# Substitutions in a minibinder against a Zooshikellaceae helicase

The target is a helicase from Zooshikellaceae.

Target sequence: MKFRFLLWMMGFLMARASKKEQKMREKIADKQLSFQIKTRDGHVARHFIVSNGLIKSHAGECETPAFTLEFADPNTGFTTFTAANAQEAFMKAIQKQTLRITGDTKEVMWFQGLTKYWMPKGKKKQS

Starting binder: SEEMKELLLAFIQIWGQNIVQNERNAGEGSDKELQDYAEKVIEDMKDIAKDAGIPAPDFELEVQ

Co-folded model of the target and the binder:
């Protein structure tokens, strides 16, 4: 399904950015945690491990995530992460209870702050 | 395999377009500055495709 592949892509992009983007590395340098994104029916799940200045991801749930993003179904997850205004889509999903967040809210905010470093972005060079 | 490559390119396109749209929605740059930014986003989209082992197509982003 599209959402399963999207989560894999997010893991790929985060891992790539953890190696290539200095500001990303600064944000994760002292972090030691795992988190997961899943659907309520359990058919799609991926967890992400942040350690040693790197991010890696694996299919499936993990035992002790710092937080969990649980979407009602795969389509809701896909729509939320591909929306033009992701923050607005995220908040709407929470209000509709199609996204349920459990765990450490501070770490969820930290994760949201990473988005601009691992998604496509304009590169800036010293002139 | 081929379907996965097409999905990867589609996601790169979607996220690249969203980044440019969000920059426009933030509302501070001129159209020229936004177009220059979009060209830099395209370069990163090409780098992402290359890092995934896929030949980078000529991506295009709308700044409207």
């Amino acid at each position: 399904m599209k959402f399963r592949f999207l989560l894999w892509m997010m893991g790929f992009l985060m891992a790539r950015a953890s190696k290539k983007e200095q500001k990303m590395r600064e944000k994760i340098a002292d972090k030691q945690l795992s988190f997961q994104i899943k659907t309520r029916d359990g058919h799609v799940a991926r967890h992400f491990i942040v350690s040693n200045g790197l991010i890696k991801s694996h299919a499936g749930e993990c035992e002790t995530p710092a937080f969990t993003l649980e979407f009602a179904d795969p389509n809701t997850g896909f729509t939320t992460f591909t929306a033009a205004n992701a923050q607005e889509a995220f908040m709407k999903a929470i209000q509709k209870q199609t996204l349920r967040i459990t765990g450490d809210t501070k770490e969820v905010m930290w994760f949201q702050g990473l988005t601009k470093y691992w998604m496509p972005k304009g590169k800036k060079k010293q002139s | 395999s081929e379907e996965m490559k097409e999905l990867l390119l589609a996601f790169i396109q979607i996220w690249g377009q969203n980044i440019v749209q969000n920059e426009r929605n933030a509302g501070e740059g001129s159209d020229k500055e936004l177009q220059d930014y979009a060209e830099k986003v395209i370069e990163d989209m090409k780098d992402i495709a290359k890092d995934a082992g896929i030949p980078a197509p000529d991506f295009e982003l709308e700044v409207q």

Every structure and effect described here comes from a computer model's assessment of the interface, not from measurement.

## 1. Ile48Trp

Problem: What does Ile48Trp do in the binder's second helix?

Solution: The modelled interaction gets much weaker, so the starting design remains the current lead. Ile48 rests against target Leu13, Arg16 and Pro120, whereas the variant cannot be placed reliably. The indole ring is probably too bulky for this spot.

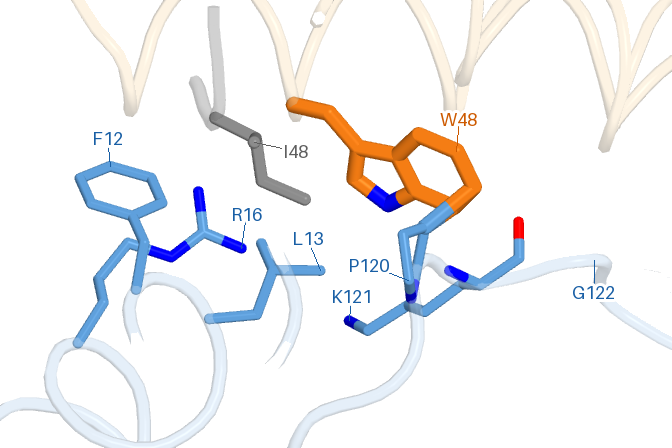
Ile48Trp near target Leu13, Arg16 and Pro120, with the old side chain gray, the new one orange and target residues blue. Throughout, dashed lines are the polar contacts of just the one model drawn; the discussion ignores those that don't recur across predictions.

## 2. Val41Glu

Problem: How does Val41Glu, also in the second helix, fare?

Solution: It greatly weakens the modelled interaction and is dropped. Val41 touches target Pro120 and Lys121, but with glutamate the binder's position is uncertain. Burying a charge against proline may cost more than the nearby lysine can repay.

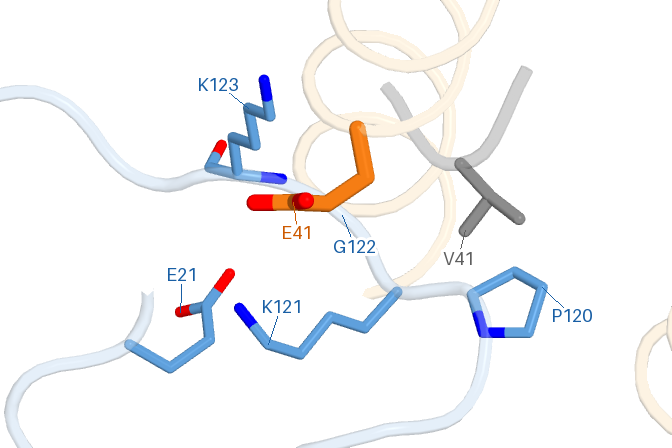
Val41Glu, overlaid on the lead's pose, beside target Pro120 and Lys121.

## 3. Leu7Tyr

Problem: What follows from Leu7Tyr in the binder's first helix?

Solution: The modelled interaction gets weaker, and leucine stays. Leu7 lies against target Phe5, while the variant gives no dependable arrangement. A larger, more polar side chain may fit this hydrophobic contact less well.

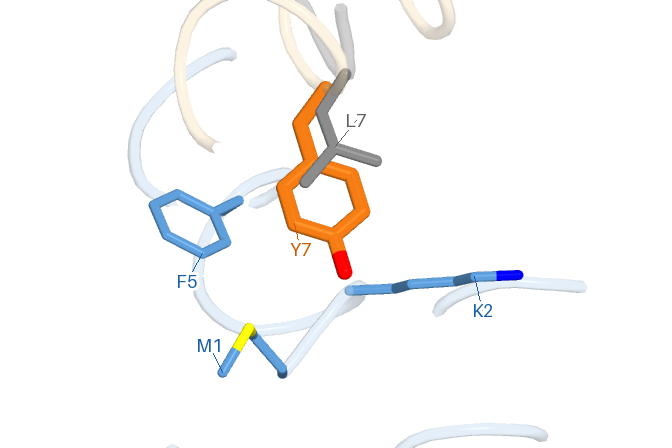
Leu7Tyr with target Met1, Lys2 and Phe5.

## 4. Ile48His

Problem: What happens when Ile48His puts a smaller ring than tryptophan's in the second helix?

Solution: The modelled interaction is again much weaker, and the lead stands. No trustworthy complex emerges to compare with isoleucine's contacts to target Leu13, Arg16 and Pro120. With both rings disfavored, the site seems to need an aliphatic shape as well as modest size.

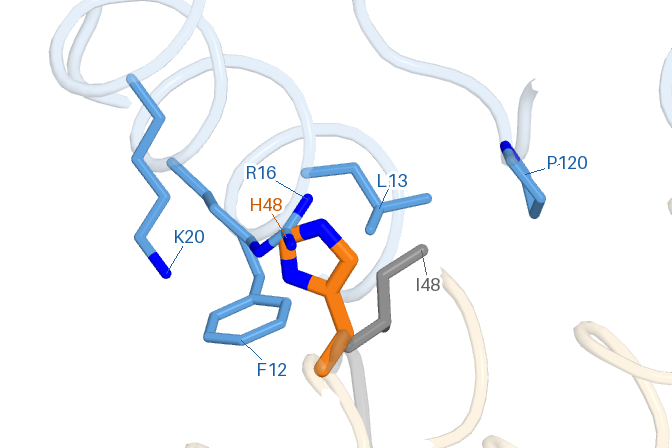
Ile48His, overlaid on the lead's pose, near target Leu13, Arg16 and Pro120.

## 5. Phe11Ile

Problem: What is the effect of Phe11Ile in the first helix?

Solution: The modelled interaction gets much stronger, and this variant becomes the current lead. Phe11 meets target Phe5, Leu6, Met9 and Phe78, and in this model isoleucine keeps all but Phe5. Binder Leu7 now reaches target Lys2, and binder Trp15 reaches target Trp118. Meanwhile, binder Asp47 loses its salt bridge to target Lys123, and binder Ile48 loses contact with target Arg16. The smaller hydrophobic residue may let the first helix settle more snugly.

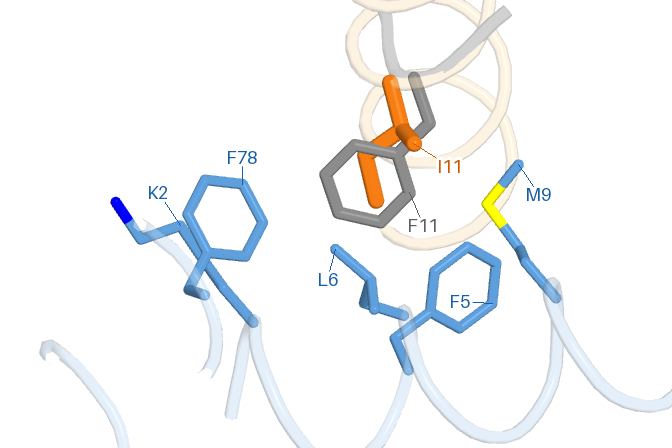
Phe11Ile among target Phe5, Leu6, Met9 and Phe78.

## 6. Trp15Leu

Problem: How does the binder respond to Trp15Leu, one helical turn further along?

Solution: Its modelled interaction weakens sharply, so tryptophan is kept. Trp15 spans target Leu6, Met9, Met10, Leu13, Trp118, Met119 and Pro120, and hydrogen-bonds to the backbone of target Phe81. Leucine fills less space and its side chain cannot make that bond, which may explain why the variant has no reliable placement.

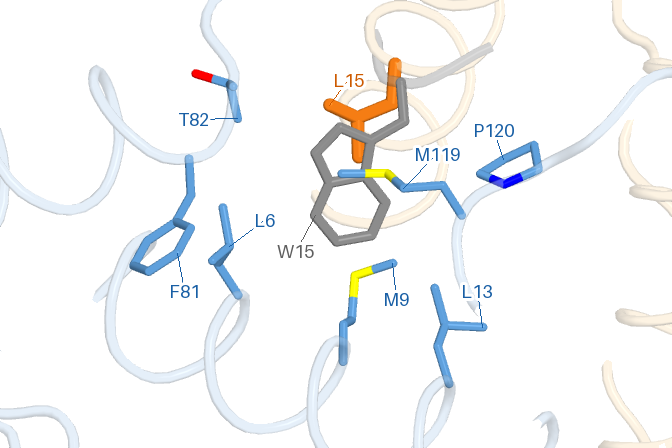
Trp15Leu, overlaid on the lead's pose, among target Leu13, Phe81, Met119 and Pro120.

## 7. Leu8Phe

Problem: What does Leu8Phe change in the first helix?

Solution: It strengthens the modelled interaction and joins Phe11Ile in the current lead. Leu8 touches target Phe5 and Met9. Phenylalanine keeps both and adds target Trp8 and Phe12, so the gain plausibly comes from covering more of this aromatic helix face.

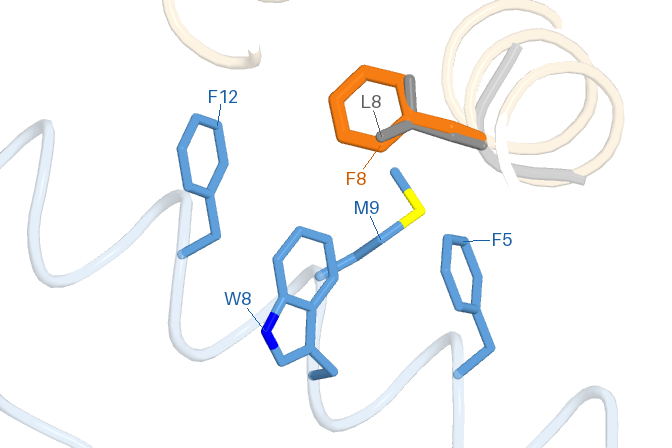
Leu8Phe facing target Phe5, Trp8, Met9 and Phe12.

## 8. Phe8Gly

Problem: What happens with Phe8Gly at the same binder position?

Solution: The modelled interaction gets weaker, and phenylalanine stays. Glycine only grazes target Phe5 and Met9 and misses target Trp8 and Phe12. Lost hydrophobic packing is the likely cause, and glycine may also loosen the helix.

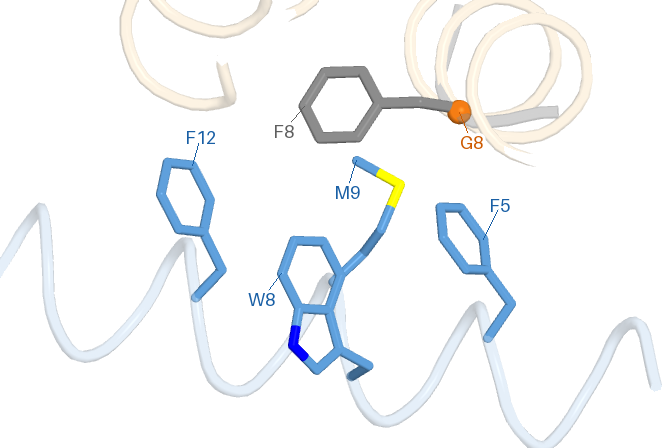
Phe8Gly facing target Phe5, Trp8, Met9 and Phe12.

## 9. Lys40Gly

Problem: How does Lys40Gly in the second helix compare?

Solution: The modelled interaction is essentially unchanged, and the lead keeps lysine. Lys40 lies along target Gly122 and Lys123, a loop that glycine merely brushes. Binder Asp44 also loses its salt bridge to target Lys121, suggesting that neither that bridge nor the lysine's packing adds much.

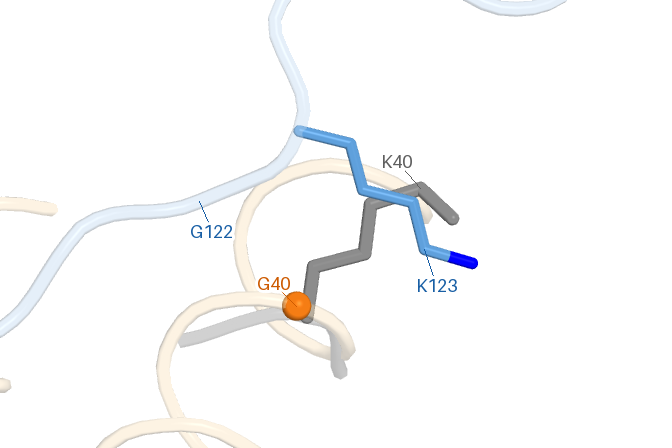
Lys40Gly beside target Gly122 and Lys123.

## 10. Ile48Glu

Problem: What comes of placing a negative charge in the second helix with Ile48Glu?

Solution: A much weaker modelled interaction results, and isoleucine is retained. In the current lead, Ile48 sits against target Leu13 and Pro120, while the variant's docking is uncertain. Although target Arg16 is nearby, all three replacements point to a need for compact, nonpolar packing.

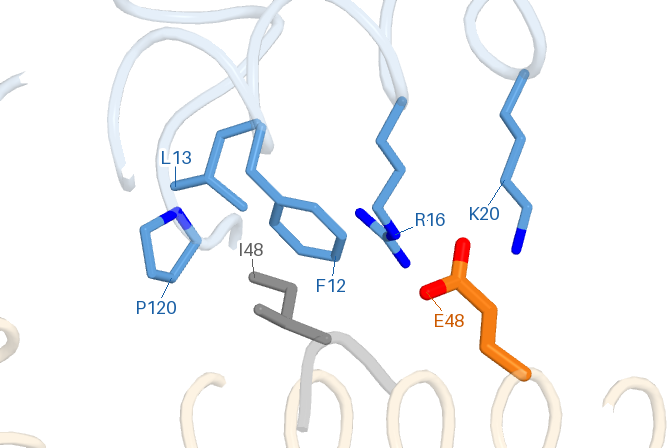
Ile48Glu, overlaid on the lead's pose, near target Leu13, Arg16 and Pro120.

## 11. Val41Leu

Problem: What does the longer side chain of Val41Leu do in the second helix?

Solution: The modelled interaction holds about steady, so valine stays. In the current lead, Val41 touches target Lys121. Leucine adds target Pro120, which also gains contact with binder Ile19 but loses it with binder Trp15. The position appears to accept extra hydrocarbon far more readily than a negative charge.

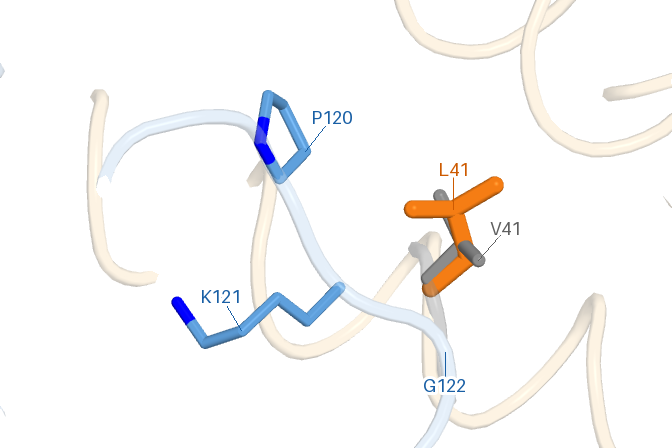
Val41Leu beside target Pro120, Lys121 and Gly122.

## 12. Tyr37Lys

Problem: How does Tyr37Lys, earlier in the second helix, fare?

Solution: It weakens the modelled interaction and is set aside. Tyr37 leans on target Gly122, whereas lysine finds no lasting partner, and binder Trp15 loses contact with target Met9. A flat ring may suit the exposed glycine backbone better than a positive charge does in this lysine-rich loop.

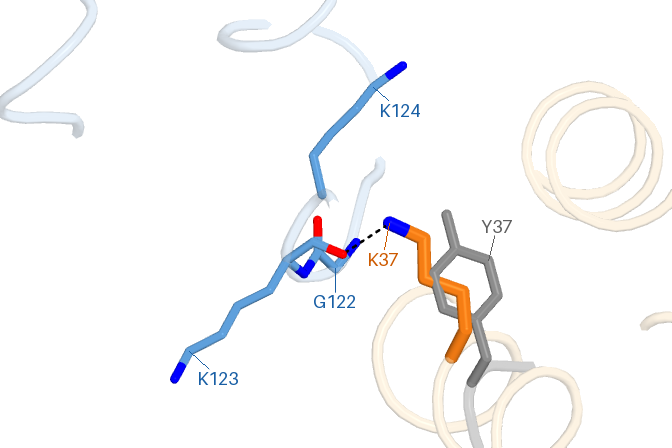
Tyr37Lys near target Gly122, Lys123 and Lys124.

## 13. Trp15Tyr

Problem: What happens when Trp15Tyr exchanges aromatic side chains in the first helix?

Solution: The modelled interaction stays about level, and the lead keeps tryptophan. Tyrosine preserves the hydrogen bond to the target's Phe81 backbone and the contacts with target Leu13, Trp118, Met119 and Pro120. It gives up target Leu6, Met9 and Met10 but picks up target Thr82, which binder Ile14 releases. Set beside the leucine result, this suggests that an aromatic hydrogen-bond donor is what matters.

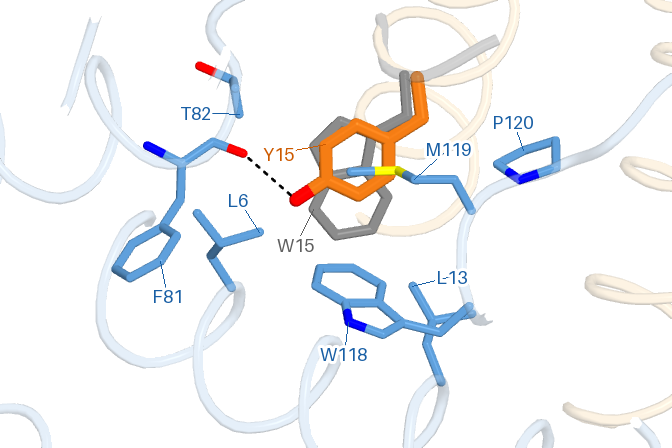
Trp15Tyr among target Leu13, Phe81, Thr82, Trp118, Met119 and Pro120.

## 14. Asp47Ala

Problem: What follows when Asp47Ala removes a charge from the second helix?

Solution: The modelled interaction hardly changes, and the lead stands. Both aspartate and alanine only skim target Arg16, so there seems little to lose. Binder Asp44 loses its salt bridge to that arginine without evident cost.

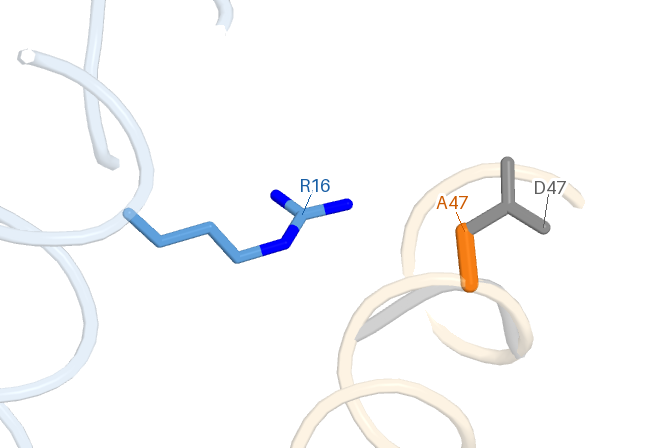
Asp47Ala near target Arg16.

## 15. Asp51Glu

Problem: What is the effect of Asp51Glu near the end of the second helix?

Solution: The modelled interaction is about as strong as before, so aspartate remains. Either acid forms salt bridges with target Arg16 and Lys20, whose flexible side chains probably absorb the extra length. Some packing shifts elsewhere, with no clear net effect.

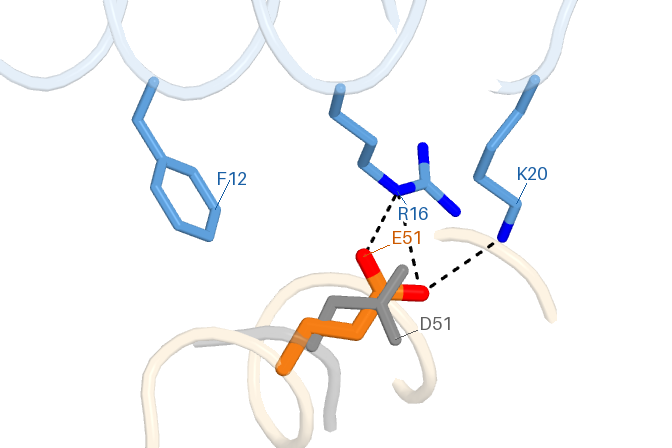
Asp51Glu with target Phe12, Arg16 and Lys20.

## 16. Ile19Glu

Problem: How does the binder respond to Ile19Glu, late in its first helix?

Solution: The modelled interaction gets far weaker, and the substitution is dropped. Ile19 makes only glancing contact with target Pro120, and the variant cannot be positioned with confidence. So faint a contact does not explain the loss, but a charge may be poorly tolerated beside this nonpolar patch.

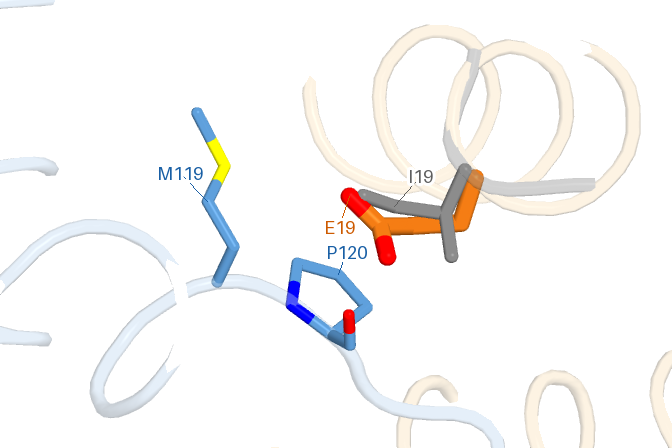
Ile19Glu, overlaid on the lead's pose, near target Met119 and Pro120.

## 17. Ile19Ala

Problem: What does Ile19Ala do at the same position?

Solution: It leaves the modelled interaction about the same and is not carried forward. Like isoleucine, alanine scarcely reaches target Pro120. Binder Asn18 and Asn22 lose hydrogen bonds to the target backbone at Thr82 and Ala84, respectively, while binder Tyr37 gains one to target Gly122. Glutamate's penalty therefore probably reflects its charge more than the missing isoleucine.

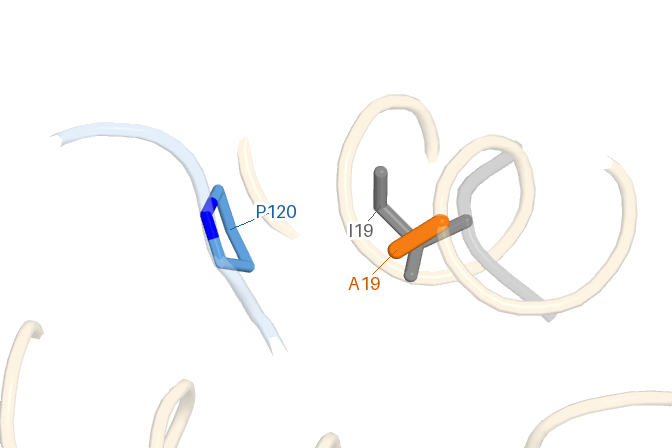
Ile19Ala near target Pro120.

## What the target wants from a binder

The best design overall is Leu8Phe/Phe11Ile, with a confidently predicted interface and a much stronger modelled interaction than the start.

Final binder: SEEMKELFLAIIQIWGQNIVQNERNAGEGSDKELQDYAEKVIEDMKDIAKDAGIPAPDFELEVQ

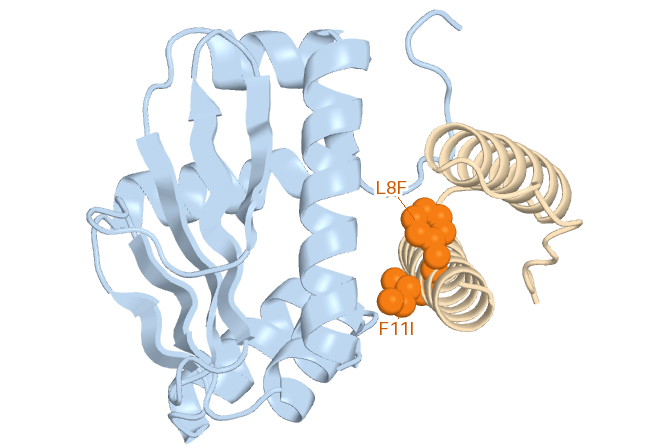
The final complex, with the target pale blue, the binder pale orange and the Leu8Phe/Phe11Ile side chains as orange spheres.

On the binder's first helix, the predictions favor a hydrophobic face of well-matched sizes. This means phenylalanine at 8 against the target's aromatic helix, isoleucine over phenylalanine at 11, and leucine over tyrosine at 7. Position 15 does best with tryptophan or tyrosine, which combine broad packing with a hydrogen bond to the backbone of target Phe81.

On the second helix, they favor isoleucine at 48 against target Leu13 and Pro120, valine or leucine at 41, and tyrosine over lysine at 37. Binder positions 19, 40 and 47 each tolerate a smaller residue, and 51 accepts either acid.

The predictions argue against glutamate at binder positions 19, 41 and 48, rings at 48, leucine at 15 and glycine at 8. The target is rich in positive charge around this site, yet it appears to need nonpolar partners around Pro120.